# Fitting a minibinder to the thiol protease aleurain

Exposed tryptophans and methionines offer a binder something to grip, but on this site of the thiol protease aleurain, from Bacillaceae, they lie among loops carrying acidic and polar groups. The chemical problem is to cover that mixed surface while replacing the interactions its polar groups would otherwise make with water.

The target sequence, possibly one domain of the protein, is: MTKKYNFKIDLRGNFTEVRDQGSRGTCTAFAVTGCHEQHRDSLEKLSEEFLFSCAKHVHGSNDNSGVSIPSAFQSIKTWGQTTNTLLPYDAYAQKPMKLSSIEPIILKDASNRKICNYDSIRPDVSEIELHLGKERAVITGVSVQPTFWMANEANDYLIDVPQADSMEGLHAVLIVGYGEKNDGKKFFIIRNSWGSSWGDDGYAYLSYEYFMKYNLGAWFLPKGA

The starting binder, 91 residues long, is: MEELFDFVDSLKKKEKNMNKEERRKFVKENLDKILELAKKYGLEIETSPSDSDSSSSKIYYIYGKYKDENGKEKVAFIKIKGGDIVLKILS

Here is the predicted structure of the unmutated complex.
Amino acid sequence: MTKKYNFKIDLRGNFTEVRDQGSRGTCTAFAVTGCHEQHRDSLEKLSEEFLFSCAKHVHGSNDNSGVSIPSAFQSIKTWGQTTNTLLPYDAYAQKPMKLSSIEPIILKDASNRKICNYDSIRPDVSEIELHLGKERAVITGVSVQPTFWMANEANDYLIDVPQADSMEGLHAVLIVGYGEKNDGKKFFIIRNSWGSSWGDDGYAYLSYEYFMKYNLGAWFLPKGA
Amino acid sequence: MEELFDFVDSLKKKEKNMNKEERRKFVKENLDKILELAKKYGLEIETSPSDSDSSSSKIYYIYGKYKDENGKEKVAFIKIKGGDIVLKILS
Repeated sequence: MTKKYNFKIDLRGNFTEVRDQGSRGTCTAFAVTGCHEQHRDSLEKLSEEFLFSCAKHVHGSNDNSGVSIPSAFQSIKTWGQTTNTLLPYDAYAQKPMKLSSIEPIILKDASNRKICNYDSIRPDVSEIELHLGKERAVITGVSVQPTFWMANEANDYLIDVPQADSMEGLHAVLIVGYGEKNDGKKFFIIRNSWGSSWGDDGYAYLSYEYFMKYNLGAWFLPKGA
Repeated sequence: MEELFDFVDSLKKKEKNMNKEERRKFVKENLDKILELAKKYGLEIETSPSDSDSSSSKIYYIYGKYKDENGKEKVAFIKIKGGDIVLKILS
């Protein structure tokens, strides 16, 4: 790797391998799972399927459409989260599980991993830098623009504001660091859920300009949560 | 749009049984149909050079907005690099 980046904070070593949500609308479940795993200071893989199913129950729906970040956190407060081994993710599932169909032993296991609170952050780059400096990952939602999925080696995996018309697809990712390029261009390190073949081994560098223009909020798990 | 997604999903399922070189050839053989369907449904097609492997092929980025059968707006994204196909649908 050439030294194209000056990473100030880089929490990527705190996470398991990047996962792939497939074509289901489960991005929030993946981002919040990463946050929950990091908060527990554990490399134990937790169940995105369980979390998504609980959040859909909160939403009162039973399809693969997206869920809100607050509802995913509320799901962990209420039911906790089981392990990925006990309830694996199926990228081809046509719908989440109904909560009533989840085996009692899985629900009991999940209850060992509840959180007591979560908070929102003013979506300001300096506030997020403070949380990252305390080794806290930050969940954000963004509007996805063409530059987001076109992160590749030719553009140093930098996601910058596009020149032309925007598209609006909503997506949740986990902010896990920040830094700058040699020319002073500042960015967040983001962890995605589109597998390791997207971006830089599943990560990318989201410019501060992109974040400020297209974010839909920011959340974190406070210490002791 | 289902026609495109069903076709792409069928290719991804078949690839599970292939090695890397077989996937490259398989995707190359089906690329024209993917592009034909993308154009049929009015999706944007952009390319980028690829020099990360022994192939001189391009990276294809296929994307756009569409309405599903319930009238809900969605965003489709397909990336093709060598033998790798990524499909994401966002709301």

Every structure and effect described here is a computed prediction, unverified by measurement. Each design is built from the incumbent, the best design so far, and compared with it.

## Design 1: p.Lys88Phe

The substitution p.Lys88Phe probably impairs binding. From the binder's fourth strand, Lys88 forms a salt bridge with target Asp20, donates a hydrogen bond to the backbone of Gly22 and rests against Trp194. Phenylalanine could cover a tryptophan but can make neither polar interaction, which may explain the loss. The variant has no reliable modelled pose, and the incumbent stays.

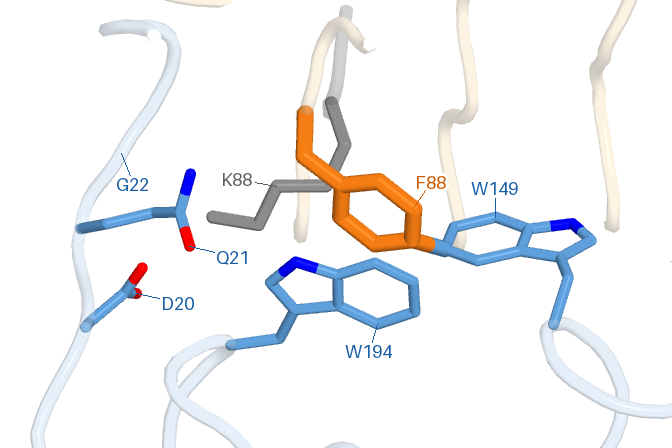
The p.Lys88Phe substitution near target Asp20, Gly22 and Trp194, with the old side chain in gray, the new one in orange and target residues in blue. Dashes in these pictures mark polar contacts in a single prediction; only those that persist from model to model count as bonds in the text.

## Design 2: p.Gly64Glu and p.Phe77Asn

With p.Gly64Glu and p.Phe77Asn together, the predicted interface is likely worse than the incumbent's. Binder Gly64, in the second strand, only grazes target Met167, while Phe77, in the third, lies against Trp149 and Trp194. Asparagine gives up that aromatic surface, and glutamate adds bulk and charge where there was no side chain. The variant cannot be placed with confidence, and either substitution could be responsible. Neither is kept.

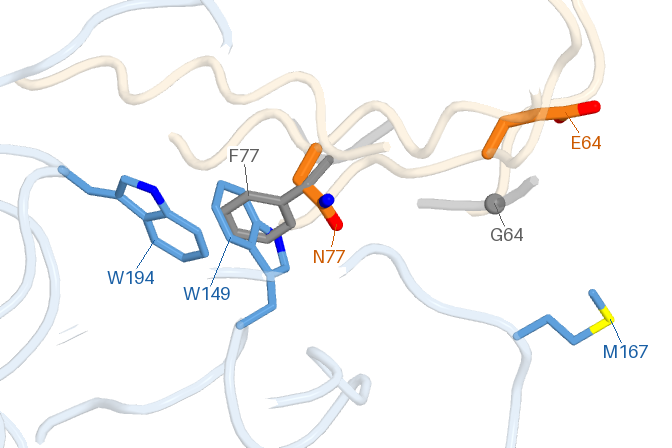
The p.Gly64Glu and p.Phe77Asn substitutions with target Trp149, Met167 and Trp194.

## Design 3: p.Tyr63Ala and p.Lys88Phe

When p.Tyr63Ala and p.Lys88Phe enter the incumbent together, predicted binding is greatly weakened. Tyr63, in the binder's second strand, spans a nonpolar patch of target Pro146, Trp149, Met150 and Met167, too broad for alanine to cover. Lys88 again gives up its polar links to target Asp20 and Gly22, and no dependable pose emerges. The drop exceeds that for p.Lys88Phe alone, suggesting that losing the tyrosine adds a cost. The pair is discarded.

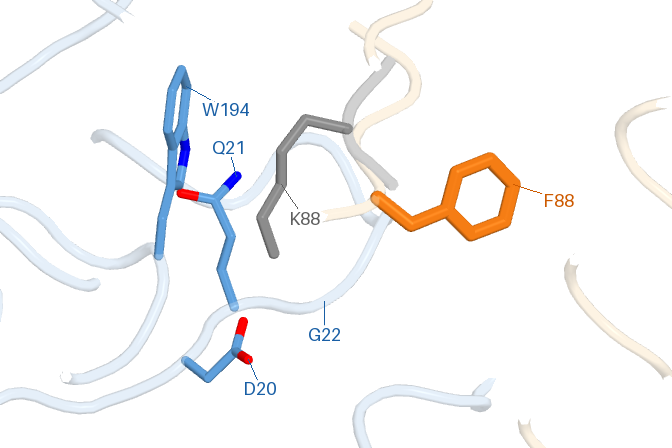
The p.Lys88Phe substitution near target Asp20, Gly22 and Trp194, with the variant laid onto the earlier design's pose.

## Design 4: p.Leu90Gln

The p.Leu90Gln variant, modelled with the target, seems a weaker binder. Leu90, in the binder's fourth strand, nestles against target Val144, Gly169 and Trp194. Glutamine is similar in size, but its amide needs hydrogen-bond partners that this largely nonpolar spot may not supply. Its actual contacts are uncertain because the model settles on no trustworthy arrangement. Leucine stays.

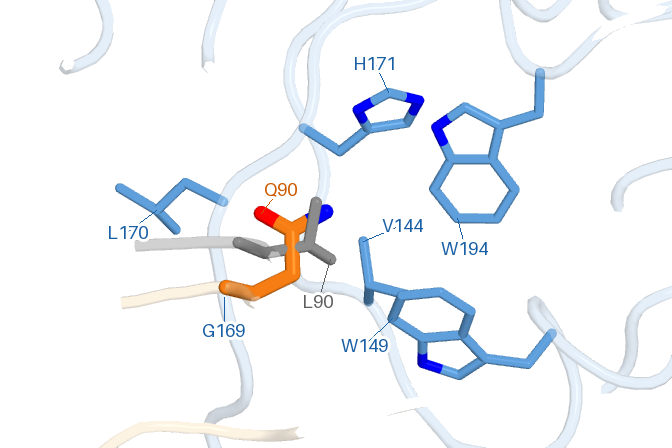
The p.Leu90Gln substitution among target Val144, Gly169 and Trp194.

## Design 5: p.Ser91Arg

Were the binder to take on p.Ser91Arg, the expected result would be essentially no change in binding. Ser91, the binder's last residue, brushes target Gly169 and Leu170. Arg91 forms a backbone-to-backbone hydrogen bond with Leu170, while binder Lys13 loses its contact with target Tyr92. A main-chain bond does not require arginine, so the long side chain seems to add little. The incumbent is unchanged.

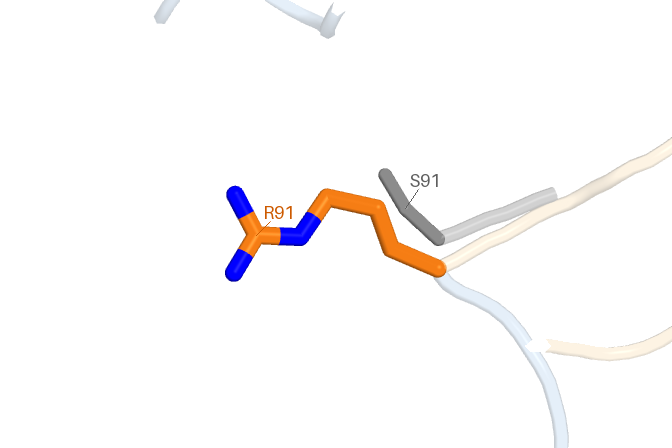
The p.Ser91Arg substitution, with no target residue close enough to be drawn.

## Design 6: p.Glu46Asn

Taken on its own, p.Glu46Asn appears binding-neutral in the model. Glu46, in the binder's first strand, leans on target Met150, and asparagine does the same. Methionine offers no charge to pair with, so this contact plausibly survives a shorter, neutral side chain at little cost. The substitution is not adopted.

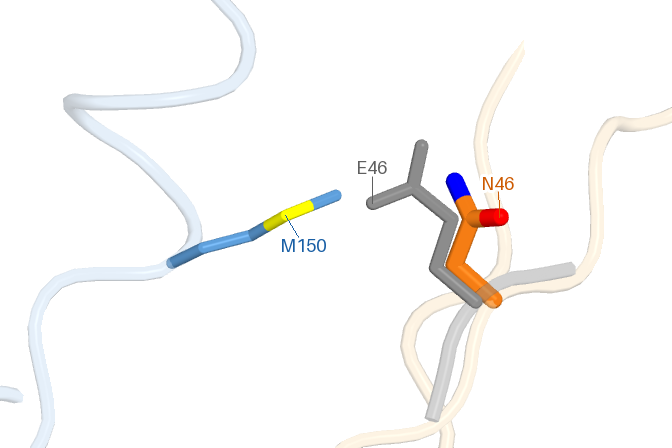
The p.Glu46Asn substitution beside target Met150.

## Design 7: p.Lys16Asn

The substitution p.Lys16Asn probably makes no difference to predicted binding. Lys16, in the binder's first helix, lies against target Tyr92, which the shorter asparagine scarcely reaches. That the contact can fade without penalty suggests it contributes little. The incumbent stands.

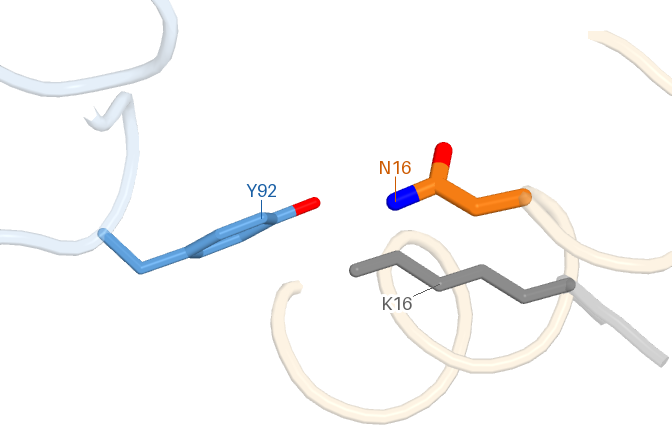
The p.Lys16Asn substitution beside target Tyr92.

## Design 8: p.Lys72Gln and p.Val75Leu

With p.Lys72Gln and p.Val75Leu, the modelled interface is likely about as good as the incumbent's. Both sit in the binder's third strand. Lys72 skims target Ser65, whereas glutamine makes no lasting contact. Leu75 keeps valine's contacts with target Met167 and Gly169 and also reaches Trp149, but binder Leu90 loses touch with Gly169. The larger side chain may simply redistribute the packing. Neither substitution carries forward.

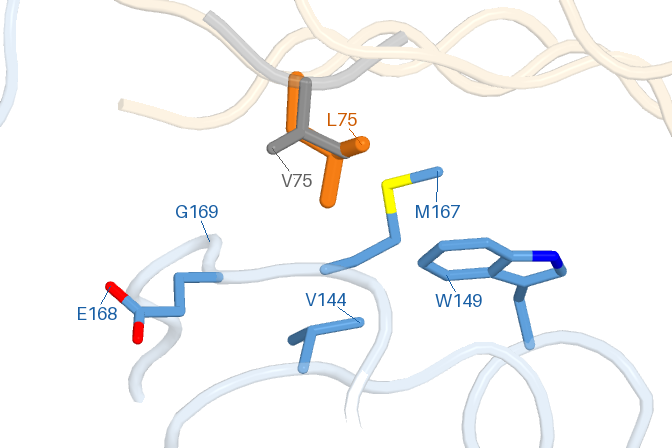
The p.Val75Leu substitution among target Trp149, Met167 and Gly169.

## Design 9: p.Lys16Glu and p.Asp51Leu

When p.Lys16Glu and p.Asp51Leu are introduced, predicted binding improves. Asp51, in a binder loop, holds a negative charge close to target Glu153. Leucine removes that pairing of like charges and settles against Glu153 and Ala154. In the binder's first helix, Glu16 retains only a glancing contact with target Tyr92, and elsewhere binder Asp84 comes to rest on target Ser197.

Relief of repulsion is an attractive explanation, since p.Lys16Asn loosened the same tyrosine contact without effect. Neither of the present substitutions is tested alone, however, so the credit belongs to the pair. Both enter the new incumbent.

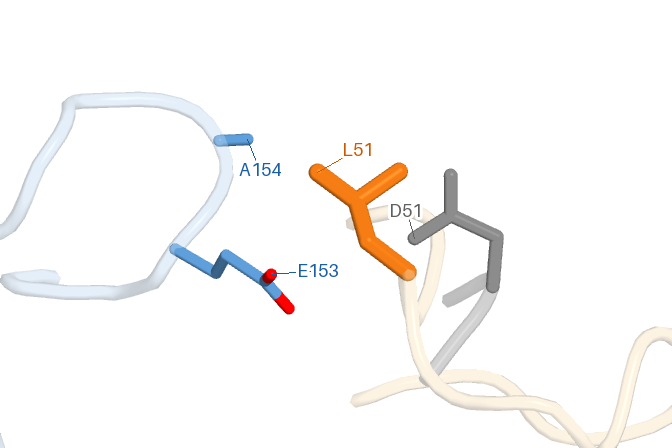
The p.Asp51Leu substitution beside target Glu153 and Ala154.

## Design 10: p.Asp9Phe

Modelled in complex with the target, the p.Asp9Phe variant seems no different as a binder. Asp9, in the binder's first helix, lightly touches target Ser23 and Tyr92, and phenylalanine sits more firmly against Ser23.

Other contacts shift too. Binder Leu51 and Leu87 gain hydrogen bonds involving backbone atoms, with target Glu153 and Ser23 respectively, and binder Tyr63 trades target Met150 for Pro146. Binder Lys13 and Asp84 part from target Tyr92 and Ser197. These gains and losses may cancel, and the substitution is set aside.

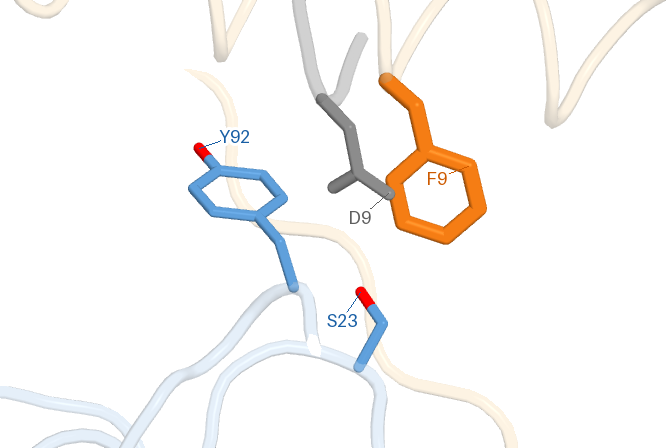
The p.Asp9Phe substitution near target Ser23 and Tyr92.

## Design 11: p.Leu87Ile

Adopting p.Leu87Ile would be expected to leave binding much as it is. Both isomers, in the binder's fourth strand, rest on target Ser23. Contact with so small a residue apparently depends little on where the side chain branches. Leucine is retained.

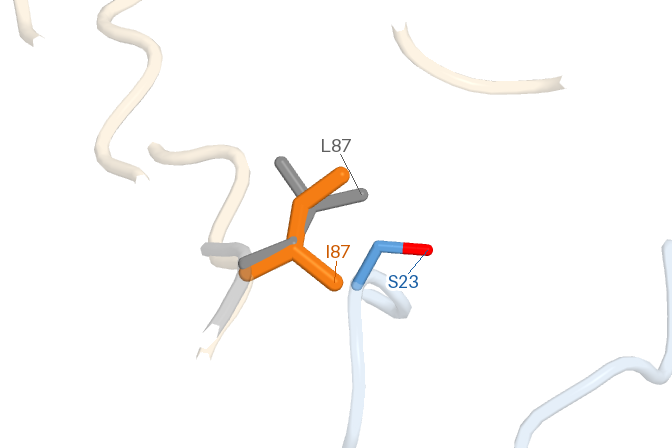
The p.Leu87Ile substitution beside target Ser23.

## Design 12: p.Phe77Tyr and p.Leu90Phe

Taken together, p.Phe77Tyr and p.Leu90Phe appear to disfavor binding strongly in the model. Binder Tyr77 keeps phenylalanine's contacts with target Trp149 and Trp194 and adds a hydrogen bond to the Trp149 backbone. Binder Phe90 keeps leucine's contacts with target Val144, Gly169 and Trp194 and extends to His171. Meanwhile, the main-chain hydrogen bond between binder Ser91 and target Leu170 disappears.

Added contacts evidently do not guarantee a better fit. Enlarging both side chains next to the same tryptophan may crowd the interface and displace the binder's tail, although neither can be blamed individually. The incumbent stays.

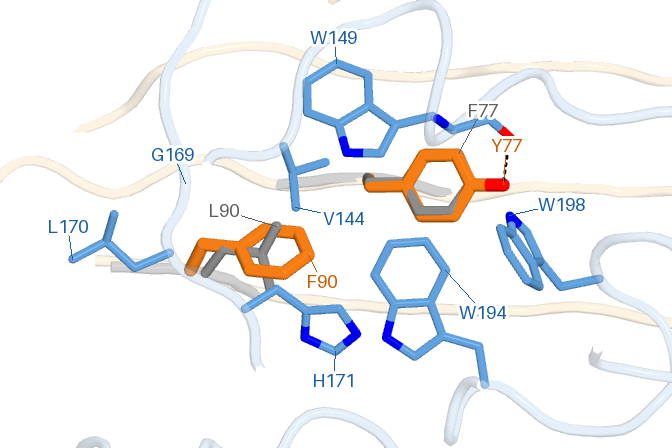
The p.Phe77Tyr and p.Leu90Phe substitutions among target Val144, Trp149, His171 and Trp194.

## Design 13: p.Val86Ile

The substitution p.Val86Ile probably improves binding, according to the model. Val86, in the binder's fourth strand, hardly reaches target Trp194 and Ser197. Isoleucine, longer by one carbon, makes contact with Trp198. It keeps the β-branching that suits a strand, and the gain plausibly comes from covering more tryptophan surface. This design becomes the incumbent.

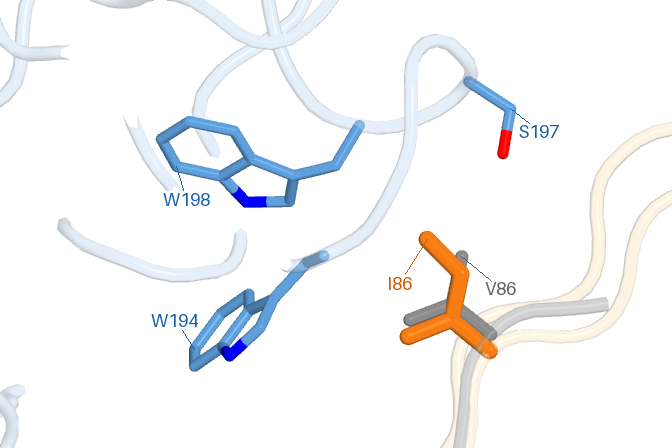
The p.Val86Ile substitution near target Trp194, Ser197 and Trp198.

## Design 14: p.Tyr63Ala

With p.Tyr63Ala alone, the predicted interface is likely worse than the incumbent's. Here binder Tyr63 covers target Trp149 and Met150, whereas alanine touches Trp149 and Met167. Binder Val75 shifts from target Trp149 to Met167, binder Glu46 loses target Met150, and binder Asp9 loses target Tyr92.

A methyl group presumably cannot replace the broad ring, leaving Met150 less well covered. This supports the inference from design 3 that the tyrosine matters in its own right, and it stays.

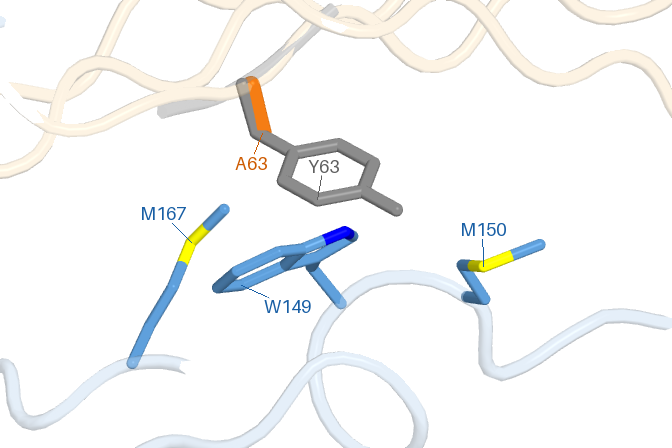
The p.Tyr63Ala substitution with target Trp149, Met150 and Met167.

## Design 15: p.Lys79Gln

When p.Lys79Gln is introduced into the incumbent, predicted binding is greatly improved. In the binder's third strand, lysine and glutamine both hydrogen-bond to the backbone of target Ser197. Elsewhere, binder Tyr63 gains contact with target Met167, and binder Val75 loses contact with target Glu168.

These small shifts do not explain so large a gain. One possibility is that a neutral amide makes the same bond while costing less to strip of water than a charged amine. Gln79 joins the incumbent.

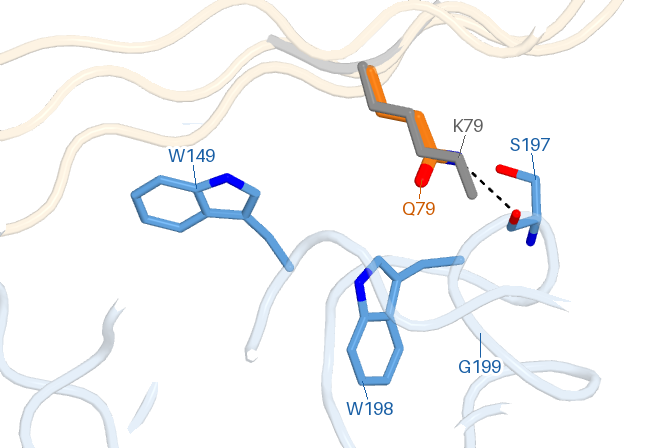
The p.Lys79Gln substitution near target Trp149, Ser197 and Trp198.

## Design 16: p.Glu73Thr

The modelled p.Glu73Thr variant seems to bind about as well as the incumbent. Glu73, in the binder's third strand, has no persistent target contact, and threonine only just meets target Glu168. The glutamate is probably too peripheral for removal of its charge to matter. The substitution is not kept.

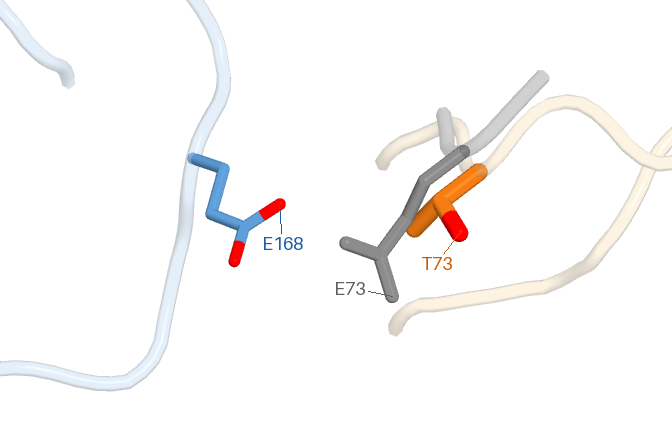
The p.Glu73Thr substitution near target Glu168.

## What this target wants from a binder

The best overall is design 15, which carries p.Lys16Glu, p.Asp51Leu, p.Lys79Gln and p.Val86Ile. Its interface is modelled with confidence, and it is predicted to bind far better than the starting design.

Its sequence is: MEELFDFVDSLKKKEENMNKEERRKFVKENLDKILELAKKYGLEIETSPSLSDSSSSKIYYIYGKYKDENGKEKVAFIQIKGGDIILKILS

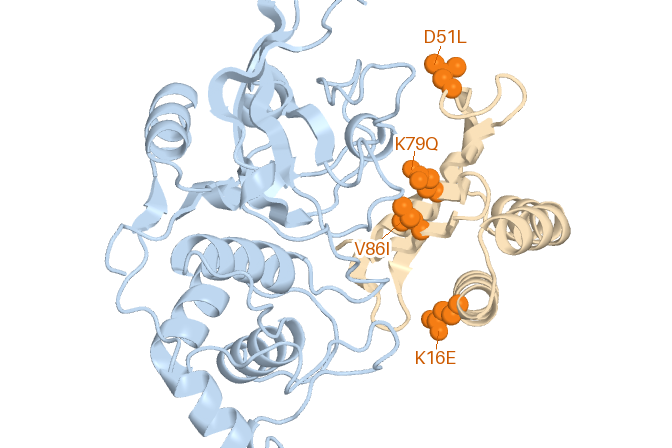
The whole final complex, with the target in pale blue, the binder in pale orange and side chains that differ from the start as orange spheres.

The predictions favor a strand surface that closely covers the target's tryptophans and methionines. Binder position 63 needs a broad ring, such as tyrosine, over target Trp149 and Met150. Binder Leu90 suits target Val144 and Gly169, and Ile86 reaches target Trp198. Binder Phe77 lies against target Trp149 and Trp194, though it is only ever altered alongside another position. Binder Tyr61 also covers target Trp149 and Met150, but is untested.

Among polar contacts, the predictions favor lysine at binder position 88, facing target Asp20 and Gly22, and neutral glutamine at 79, facing the backbone of target Ser197. They also favor leucine over aspartate at binder position 51, near target Glu153, with the caveat that it arrives together with binder Glu16. The substitutions tried at binder positions 9, 46, 72, 73, 75, 87 and 91 make little predicted difference.

On this evidence, a binder should avoid trading Lys88 for a nonpolar ring, shrinking Tyr63, making Leu90 polar, or enlarging positions 77 and 90 together.